# Minibinder substitutions against dynein light chain roadblock

The target was dynein light chain roadblock from Diversisporales.

Target sequence: MSNTEVEDTIKRLSANKYVQAVLIVNKEGQTIKSTLDESLSKKYSDLITKLVEQTIHVIREMDDEENKTNDLSFLRVRTKKHEILVAPDTDYLLIVIQDPEKS

Starting binder: DTIEVDGKEYKLIKVFLDENGNPVLEVYEDEDENGNPVLRFRDANGKEYTAQEALDKLLEKLPDSPEITLEAYVKMALIVFRGFIKAEKKKQQ

Structure prediction before any mutation:
């Protein structure tokens, strides 16, 4: 586990022809790493962090009092243009934007 | 959860499954010689790999479907990143 392994993993993910963007964001919405320029990175980081917060809120509200063991494991959002994949963690989000139908 | 490796128990981080539900790759937490947390990657046969080798094996074992392979890839990338951050925090104190 080193910074090199992190960079190599991000590189391999970004080299996938369907992947348009890869971001790592802390839970305050700050961009840690991104394949996008600074303005898009900030915009996407802010938007997706808020989406995740609302998604977690929904999941918590759907749980009953006695079985509140559920949590967000993975978020996949399909839009007309692309797919947003979010792997959440306690302190960080890994965000991938892909277009599996890109031509 | 925990995993037993060679008679010792470790913290299990993730088990990646193939389309039939069979384990392909197990990720668990160990310590290096200095007591820093490290990730170990093990296939179903007990062979261990580096992070990049484990990713190669995982992608080989999964169906050639972007939906399946990309999700696994994203989850693995987060695990690797979190392991790095945890190790960096430990080195500070």
């Amino acid at each position: 586990m080193s910074n090199t392994e992190v960079e190599d993993t991000i590189k391999r993910l970004s080299a996938n022809k369907y992947v348009q963007a890869v971001l790592i964001v802390n839970k305050e919405g700050q961009t840690i790493k991104s394949t996008l320029d600074e303005s898009l990175s900030k915009k996407y980081s802010d938007l997706i962090t808020k989406l995740v917060e609302q998604t977690i809120h929904v999941i918590r509200e759907m749980d009953d009092e006695e079985n509140k063991t559920n949590d967000l494991s993975f978020l996949r959002v399909r839009t007309k243009k692309h797919e947003i994949l979010v792997a959440p963690d306690t302190d960080y989000l890994l965000i991938v934007i892909q277009d599996p139908e890109k031509s | 959860d925990t995993i037993e490796v060679d008679g010792k128990e470790y913290k299990l981080i993730k088990v990646f499954l193939d389309e039939n539900g069979n384990p392909v790759l197990e990720v668990y937490e160990d310590e290096d010689e200095n007591g820093n947390p490290v990730l170990r990657f093990r296939d179903a046969n007990g062979k261990e790999y580096t992070a990049q080798e484990a990713l190669d094996k995982l992608l080989e074992k999964l169906p050639d479907s972007p939906e399946i392979t990309l999700e696994a890839y994203v989850k693995m990338a987060l695990i690797v990143f979190r392991g790095f951050i945890k190790a960096e925090k430990k080195k500070q104190q």

All structures and changes in binding described here were predicted computationally, and none was confirmed by measurement.

## The target's N-terminal region and nearby strands

The first step changed binder Leu39 to Tyr and Ala51 to Lys. Seemingly, the variant's predicted affinity was lower than that of the starting design. Leu39, on strand 5, had rested against target Met1, while Ala51, on helix 1, had grazed target Glu5. The variant could not be placed reliably, so any pairing of lysine with Glu5 remained speculative.

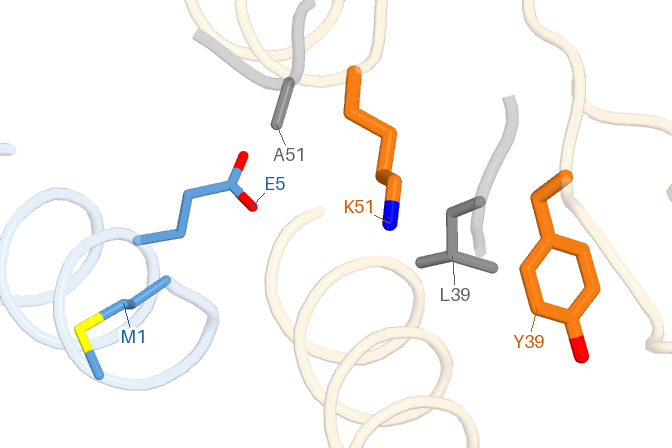
Ala51 to Lys and Leu39 to Tyr near target Met1 and Glu5, with old side chains gray, new ones orange and target residues blue. The close-ups each come from a single predicted structure, whose polar contacts are dashed; the description keeps to bonds found in a majority of the models.

With Leu55 to Glu and Phe81 to Leu, the binder seemed, in the model, to bind less strongly than the current lead. Leu55 in helix 1 had lain against target Arg12, and Phe81 in helix 2 against target Val6, Ile24 and Tyr92. No dependable pose emerged, but leucine may have underfilled the ring's hydrophobic site.

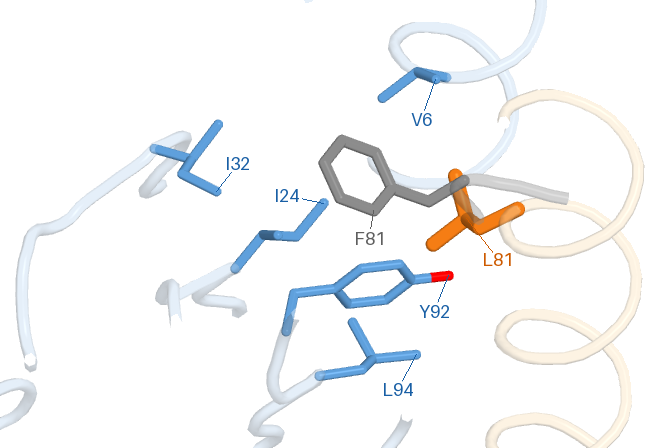
Phe81 to Leu among target Val6, Ile24, Ile32, Tyr92 and Leu94.

Following Val38 to Leu and Ala51 to Gln, the complex showed impaired predicted binding. Val38 on strand 5 had only brushed target Met1, as Ala51 had Glu5. The variant's placement was uncertain, and such marginal contacts did not explain the loss.

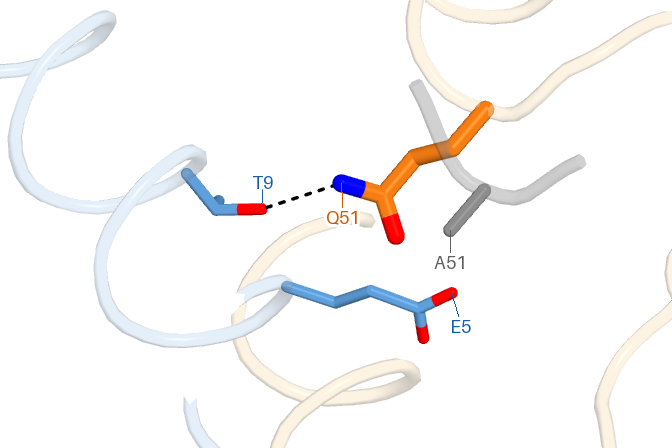
Ala51 to Gln beside target Glu5 and Thr9.

## Helix 2 around target Asp89 and Tyr92

The next step changed Arg82 to Lys. Predicted affinity was higher, and this variant became the current lead. Both side chains lay against target Asp89 and formed a salt bridge with it. Binder Phe81 gained contact with target Ile32, while Leu78 lost target Pro88 and Lys89 lost its bridge to target Asp91. Lysine preserved the charge pairing, but these mixed changes did not clearly explain its advantage.

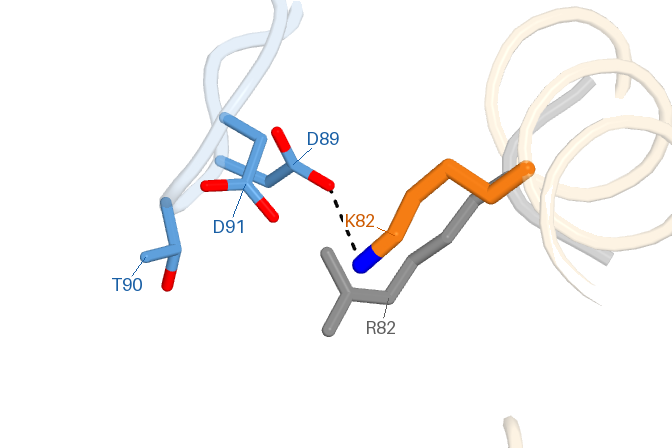
Arg82 to Lys near target Asp89, Thr90 and Asp91.

Changing Lys75 to Met and Lys82 to Asn appeared to weaken modelled binding. Methionine kept the contact with target Phe74, and binder Glu67 gained a salt bridge to target Arg76. Asn82, however, offered Asp89 only a neutral hydrogen bond in place of a salt bridge, a plausible cost that the paired substitution could not isolate.

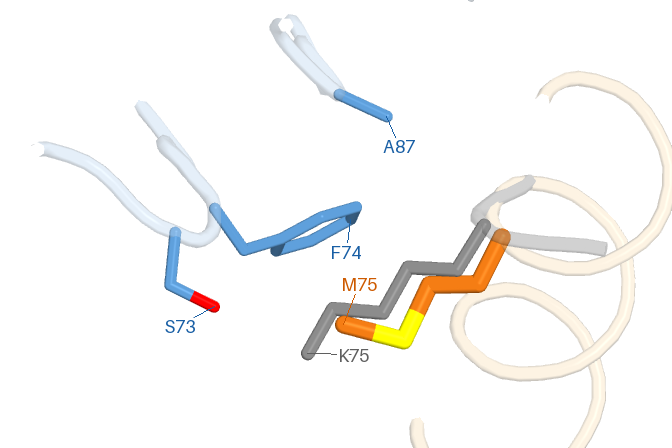
Lys75 to Met near target Ser73, Phe74 and Ala87.

Following Ile85 to Gln, predicted binding was essentially unchanged, and the current lead was kept. Glutamine still leaned on target Tyr92 and added a hydrogen bond to it, which may have offset the loss of hydrophobic surface.

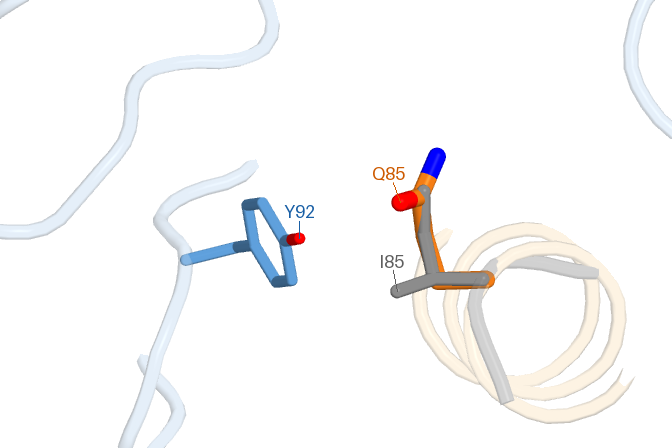
Ile85 to Gln beside target Tyr92.

## Both helices, from target Arg12 to Arg76

Asp56 to Gly was combined with Leu78 to Met, and computed affinity was lower than the current lead's. Asp56 in helix 1 had formed a salt bridge with target Arg12, and Leu78 in helix 2 had nestled against target Ala87, Asp89 and Leu94. The new pose was unreliable, but glycine necessarily removed the charge and may have loosened the helix.

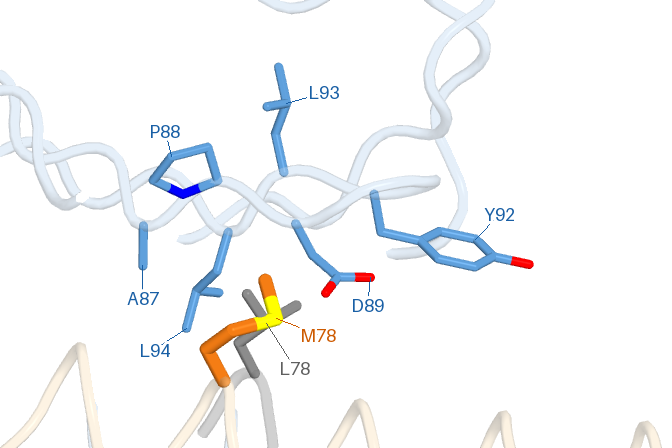
Leu78 to Met near target Ala87, Asp89 and Leu94.

With binder Glu71 to Tyr and Ala87 to Val, both in helix 2, the variant was predicted to bind far less strongly. Glu71 had touched target Phe74 and paired with Arg76, while the alanine had just reached target Met1. No credible complex was obtained. Tyrosine could not supply the negative charge, though valine may also have contributed.

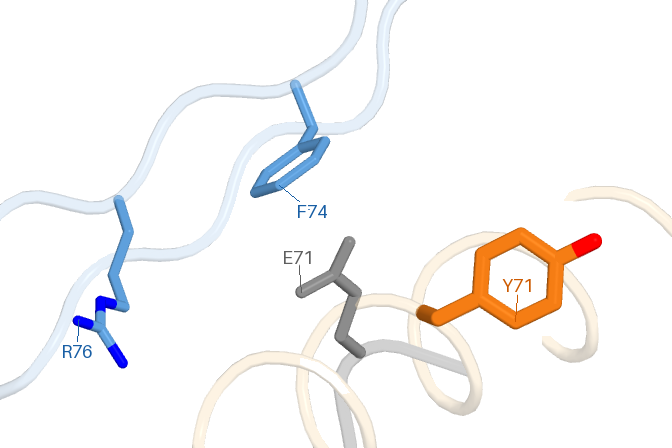
Glu71 to Tyr beside target Phe74 and Arg76.

Following Glu67 to Lys and Phe84 to Tyr, both in helix 2, modelled binding was impaired. Tyr84 retained the ring's contacts with target Met1, Ser2, Asn3 and Val6, although binder Leu78 lost Asp89. Lys67 kept the backbone hydrogen bond to target Arg76 but brought a positive charge close to target Arg78, making repulsion a likely contributor.

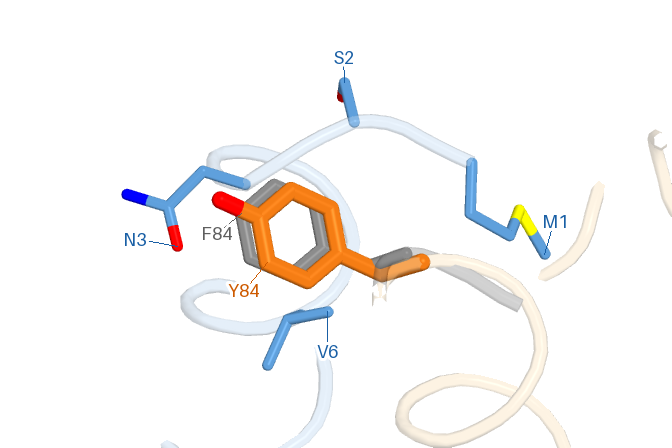
Phe84 to Tyr against target Met1, Ser2, Asn3 and Val6.

The step pairing Lys82 to Asn with Phe84 to Ser gave a far lower predicted affinity. The variant had no well-defined position on the target. It had given up both the charge facing Asp89 and the ring covering the target's N-terminus, and either loss could have mattered.

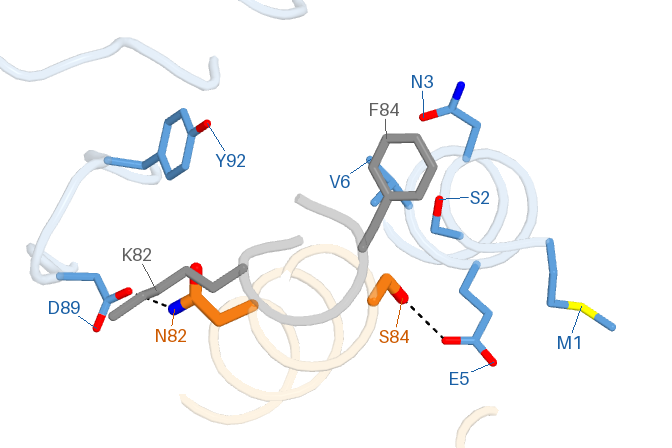
Phe84 to Ser and Lys82 to Asn near target Met1, Ser2, Asn3, Val6 and Asp89.

With Leu55 to Val and Asp56 to Val, modelled binding seemed much weaker. In the current lead, Leu55 only skimmed target Thr9 and Arg12, while Asp56 paired with Arg12. The pose became uncertain. The salt bridge could no longer form, and adjacent β-branched residues may have destabilized helix 1.

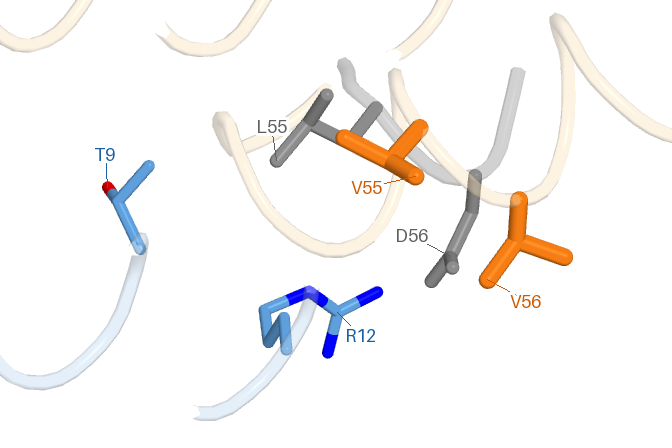
Leu55 to Val and Asp56 to Val beside target Thr9 and Arg12.

## The target's sheet and its margins

Following binder Ala51 to Val and Val74 to Thr, predicted binding improved, and both substitutions entered the current lead. Val51 now rested on target Met1, suggesting that a compact hydrophobic residue suited this spot better than the long polar ones tried earlier. Thr74 in helix 2, similar in shape to valine, kept target Phe74 and Val96. Binder Leu70 exchanged target Leu85 for Asn16, Ala77 reached target Leu94, and Gln52 lost target Asp8. Neither substitution could be credited alone.

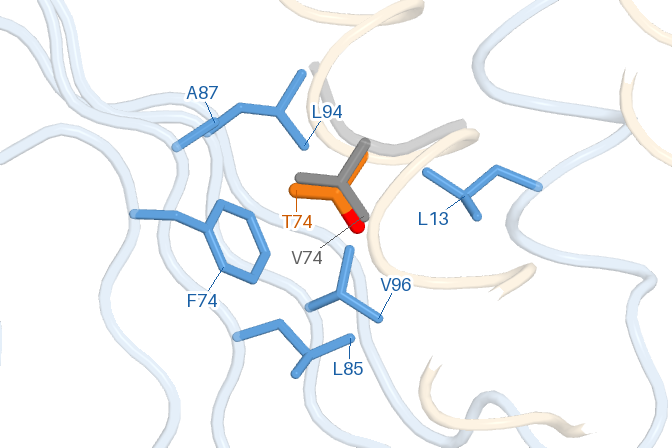
Binder Val74 to Thr near target Leu13, Phe74, Leu94 and Val96.

Phe41 to Tyr and Phe84 to Met were tried together, and computed affinity was far lower. On strand 5, Phe41 had made no steady contact, and tyrosine only grazed target Met1. Met84 kept target Ser2, Asn3 and Val6 but lost Met1, and binder Ala77 lost Leu94. New contacts from Val51 and Val80 to target Glu5 apparently did not compensate. A flexible chain may have covered the N-terminus less well than a ring.

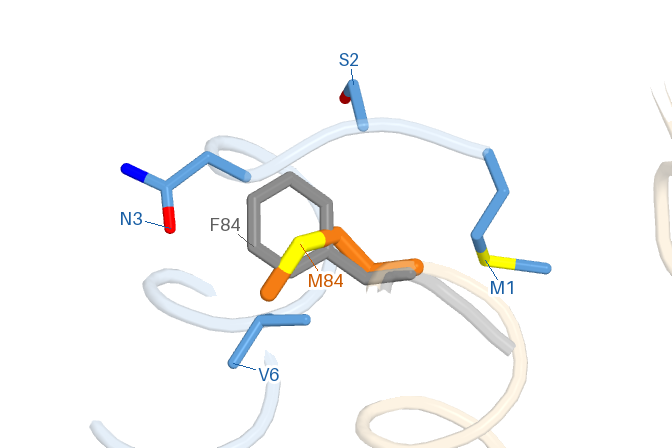
Phe84 to Met near target Met1, Ser2, Asn3 and Val6.

The variant with Pro66 to Val and Glu67 to Ile was predicted to bind much less strongly. Pro66, early in helix 2, had touched target Tyr18. Glu67 had made its backbone hydrogen bond to Arg76 and a salt bridge with target Arg78, despite lying near target Glu83. Without a trustworthy pose, the lost charge and an altered helix start were both possible causes.

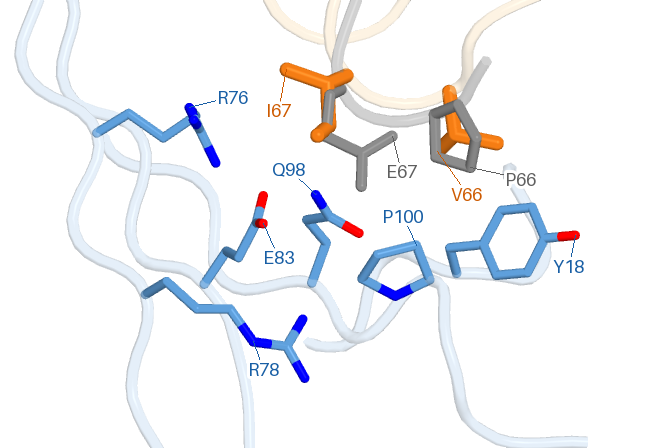
Glu67 to Ile and Pro66 to Val near target Tyr18, Arg76, Arg78 and Glu83.

Following Tyr73 to Gln and Phe84 to Tyr, the complex showed improved predicted binding, and this became the current lead. In helix 2, Tyr73 had touched target Arg12 and Leu13 and hydrogen-bonded to Arg12. Glutamine kept Leu13 and bonded to target Asn16 instead. Tyr84 preserved the N-terminal contacts, Leu70 regained target Leu85, Val80 reached Glu5, and Pro66 left Tyr18. Tyr84 had now accompanied both a loss and a gain, so its own effect remained unresolved.

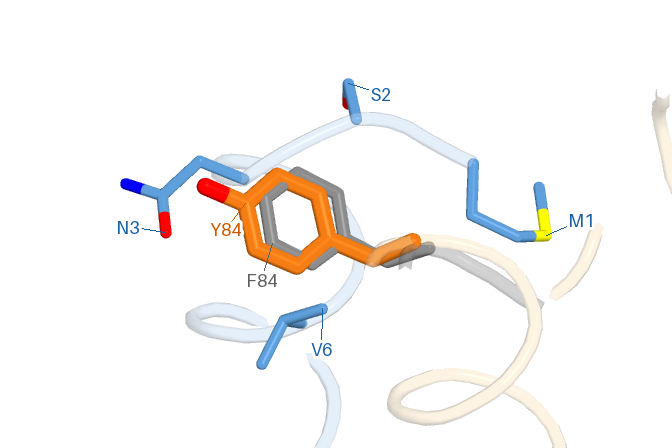
Phe84 to Tyr beside target Met1, Ser2, Asn3 and Val6.

With Val38 to Ala and Glu67 to Asp, computed affinity was about the same, and neither was carried forward. Ala38 just reached target Met1, where valine had made no steady contact. Asp67 kept the backbone hydrogen bond and added a salt bridge to Arg76, but its closeness to acidic target Glu83 may have cancelled the benefit.

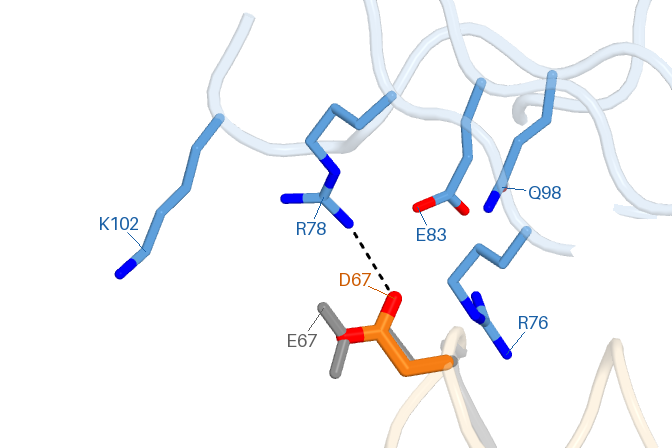
Glu67 to Asp among target Arg76, Arg78 and Glu83.

Glu71 to Tyr, this time alone, seemed to weaken modelled binding and was not kept. Tyrosine still touched target Phe74 but lost the Arg76 salt bridge. Binder Glu67 traded its hydrogen bond to Arg76 for simple contact, Leu70 lost target Gln98, and Thr74 shifted from Val96 to Leu94. Together with the earlier loss at this position, this suggested that the acidic side chain mattered.

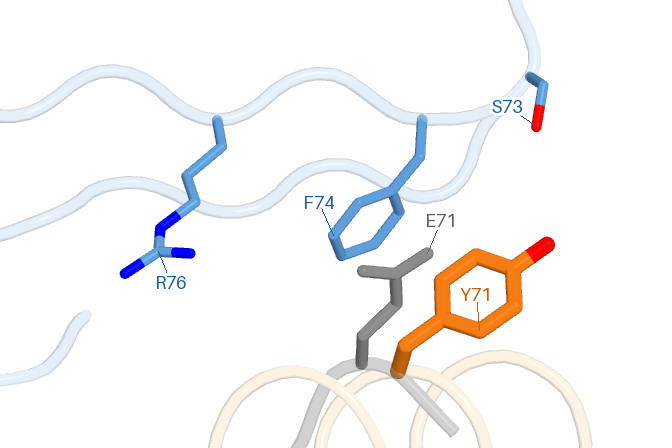
Glu71 to Tyr near target Ser73, Phe74 and Arg76.

## The whole interface

The best design carried Ala51 to Val, Tyr73 to Gln, Val74 to Thr, Arg82 to Lys and Phe84 to Tyr. Its interface was modelled with confidence, and it was predicted to bind far better than the starting design.

Final binder: DTIEVDGKEYKLIKVFLDENGNPVLEVYEDEDENGNPVLRFRDANGKEYTVQEALDKLLEKLPDSPEITLEAQTKMALIVFKGYIKAEKKKQQ

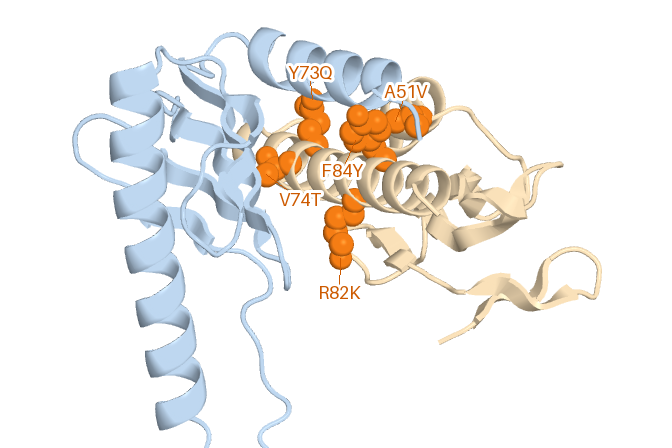
The final complex, with the target pale blue, the binder pale orange and the substituted side chains as orange spheres.

The predictions favored a largely hydrophobic helix 2 face, with binder Leu70, Thr74, Ala77 and Leu78 on the target's sheet and Phe81 against target Val6, Ile24, Ile32 and Tyr92. At the target's N-terminus, they favored an aromatic ring at binder position 84, supported by Leu39, Phe41 and compact Val51 around Met1.

Around this core, the favored designs matched charges: binder Asp56 with target Arg12, Glu71 with Arg76, Lys82 with Asp89, and an acidic residue at 67 near Arg76 and Arg78. Binder Gln52 and Gln73 supplied hydrogen bonds, and position 85 accepted either isoleucine or glutamine.

The predictions argued against removing those charges, placing lysine at 67, replacing the rings at 81 or 84 with nonaromatic side chains, or putting long polar residues at 51. Most of these cautions came from paired substitutions, and only the cost of tyrosine at 71 was shown in isolation.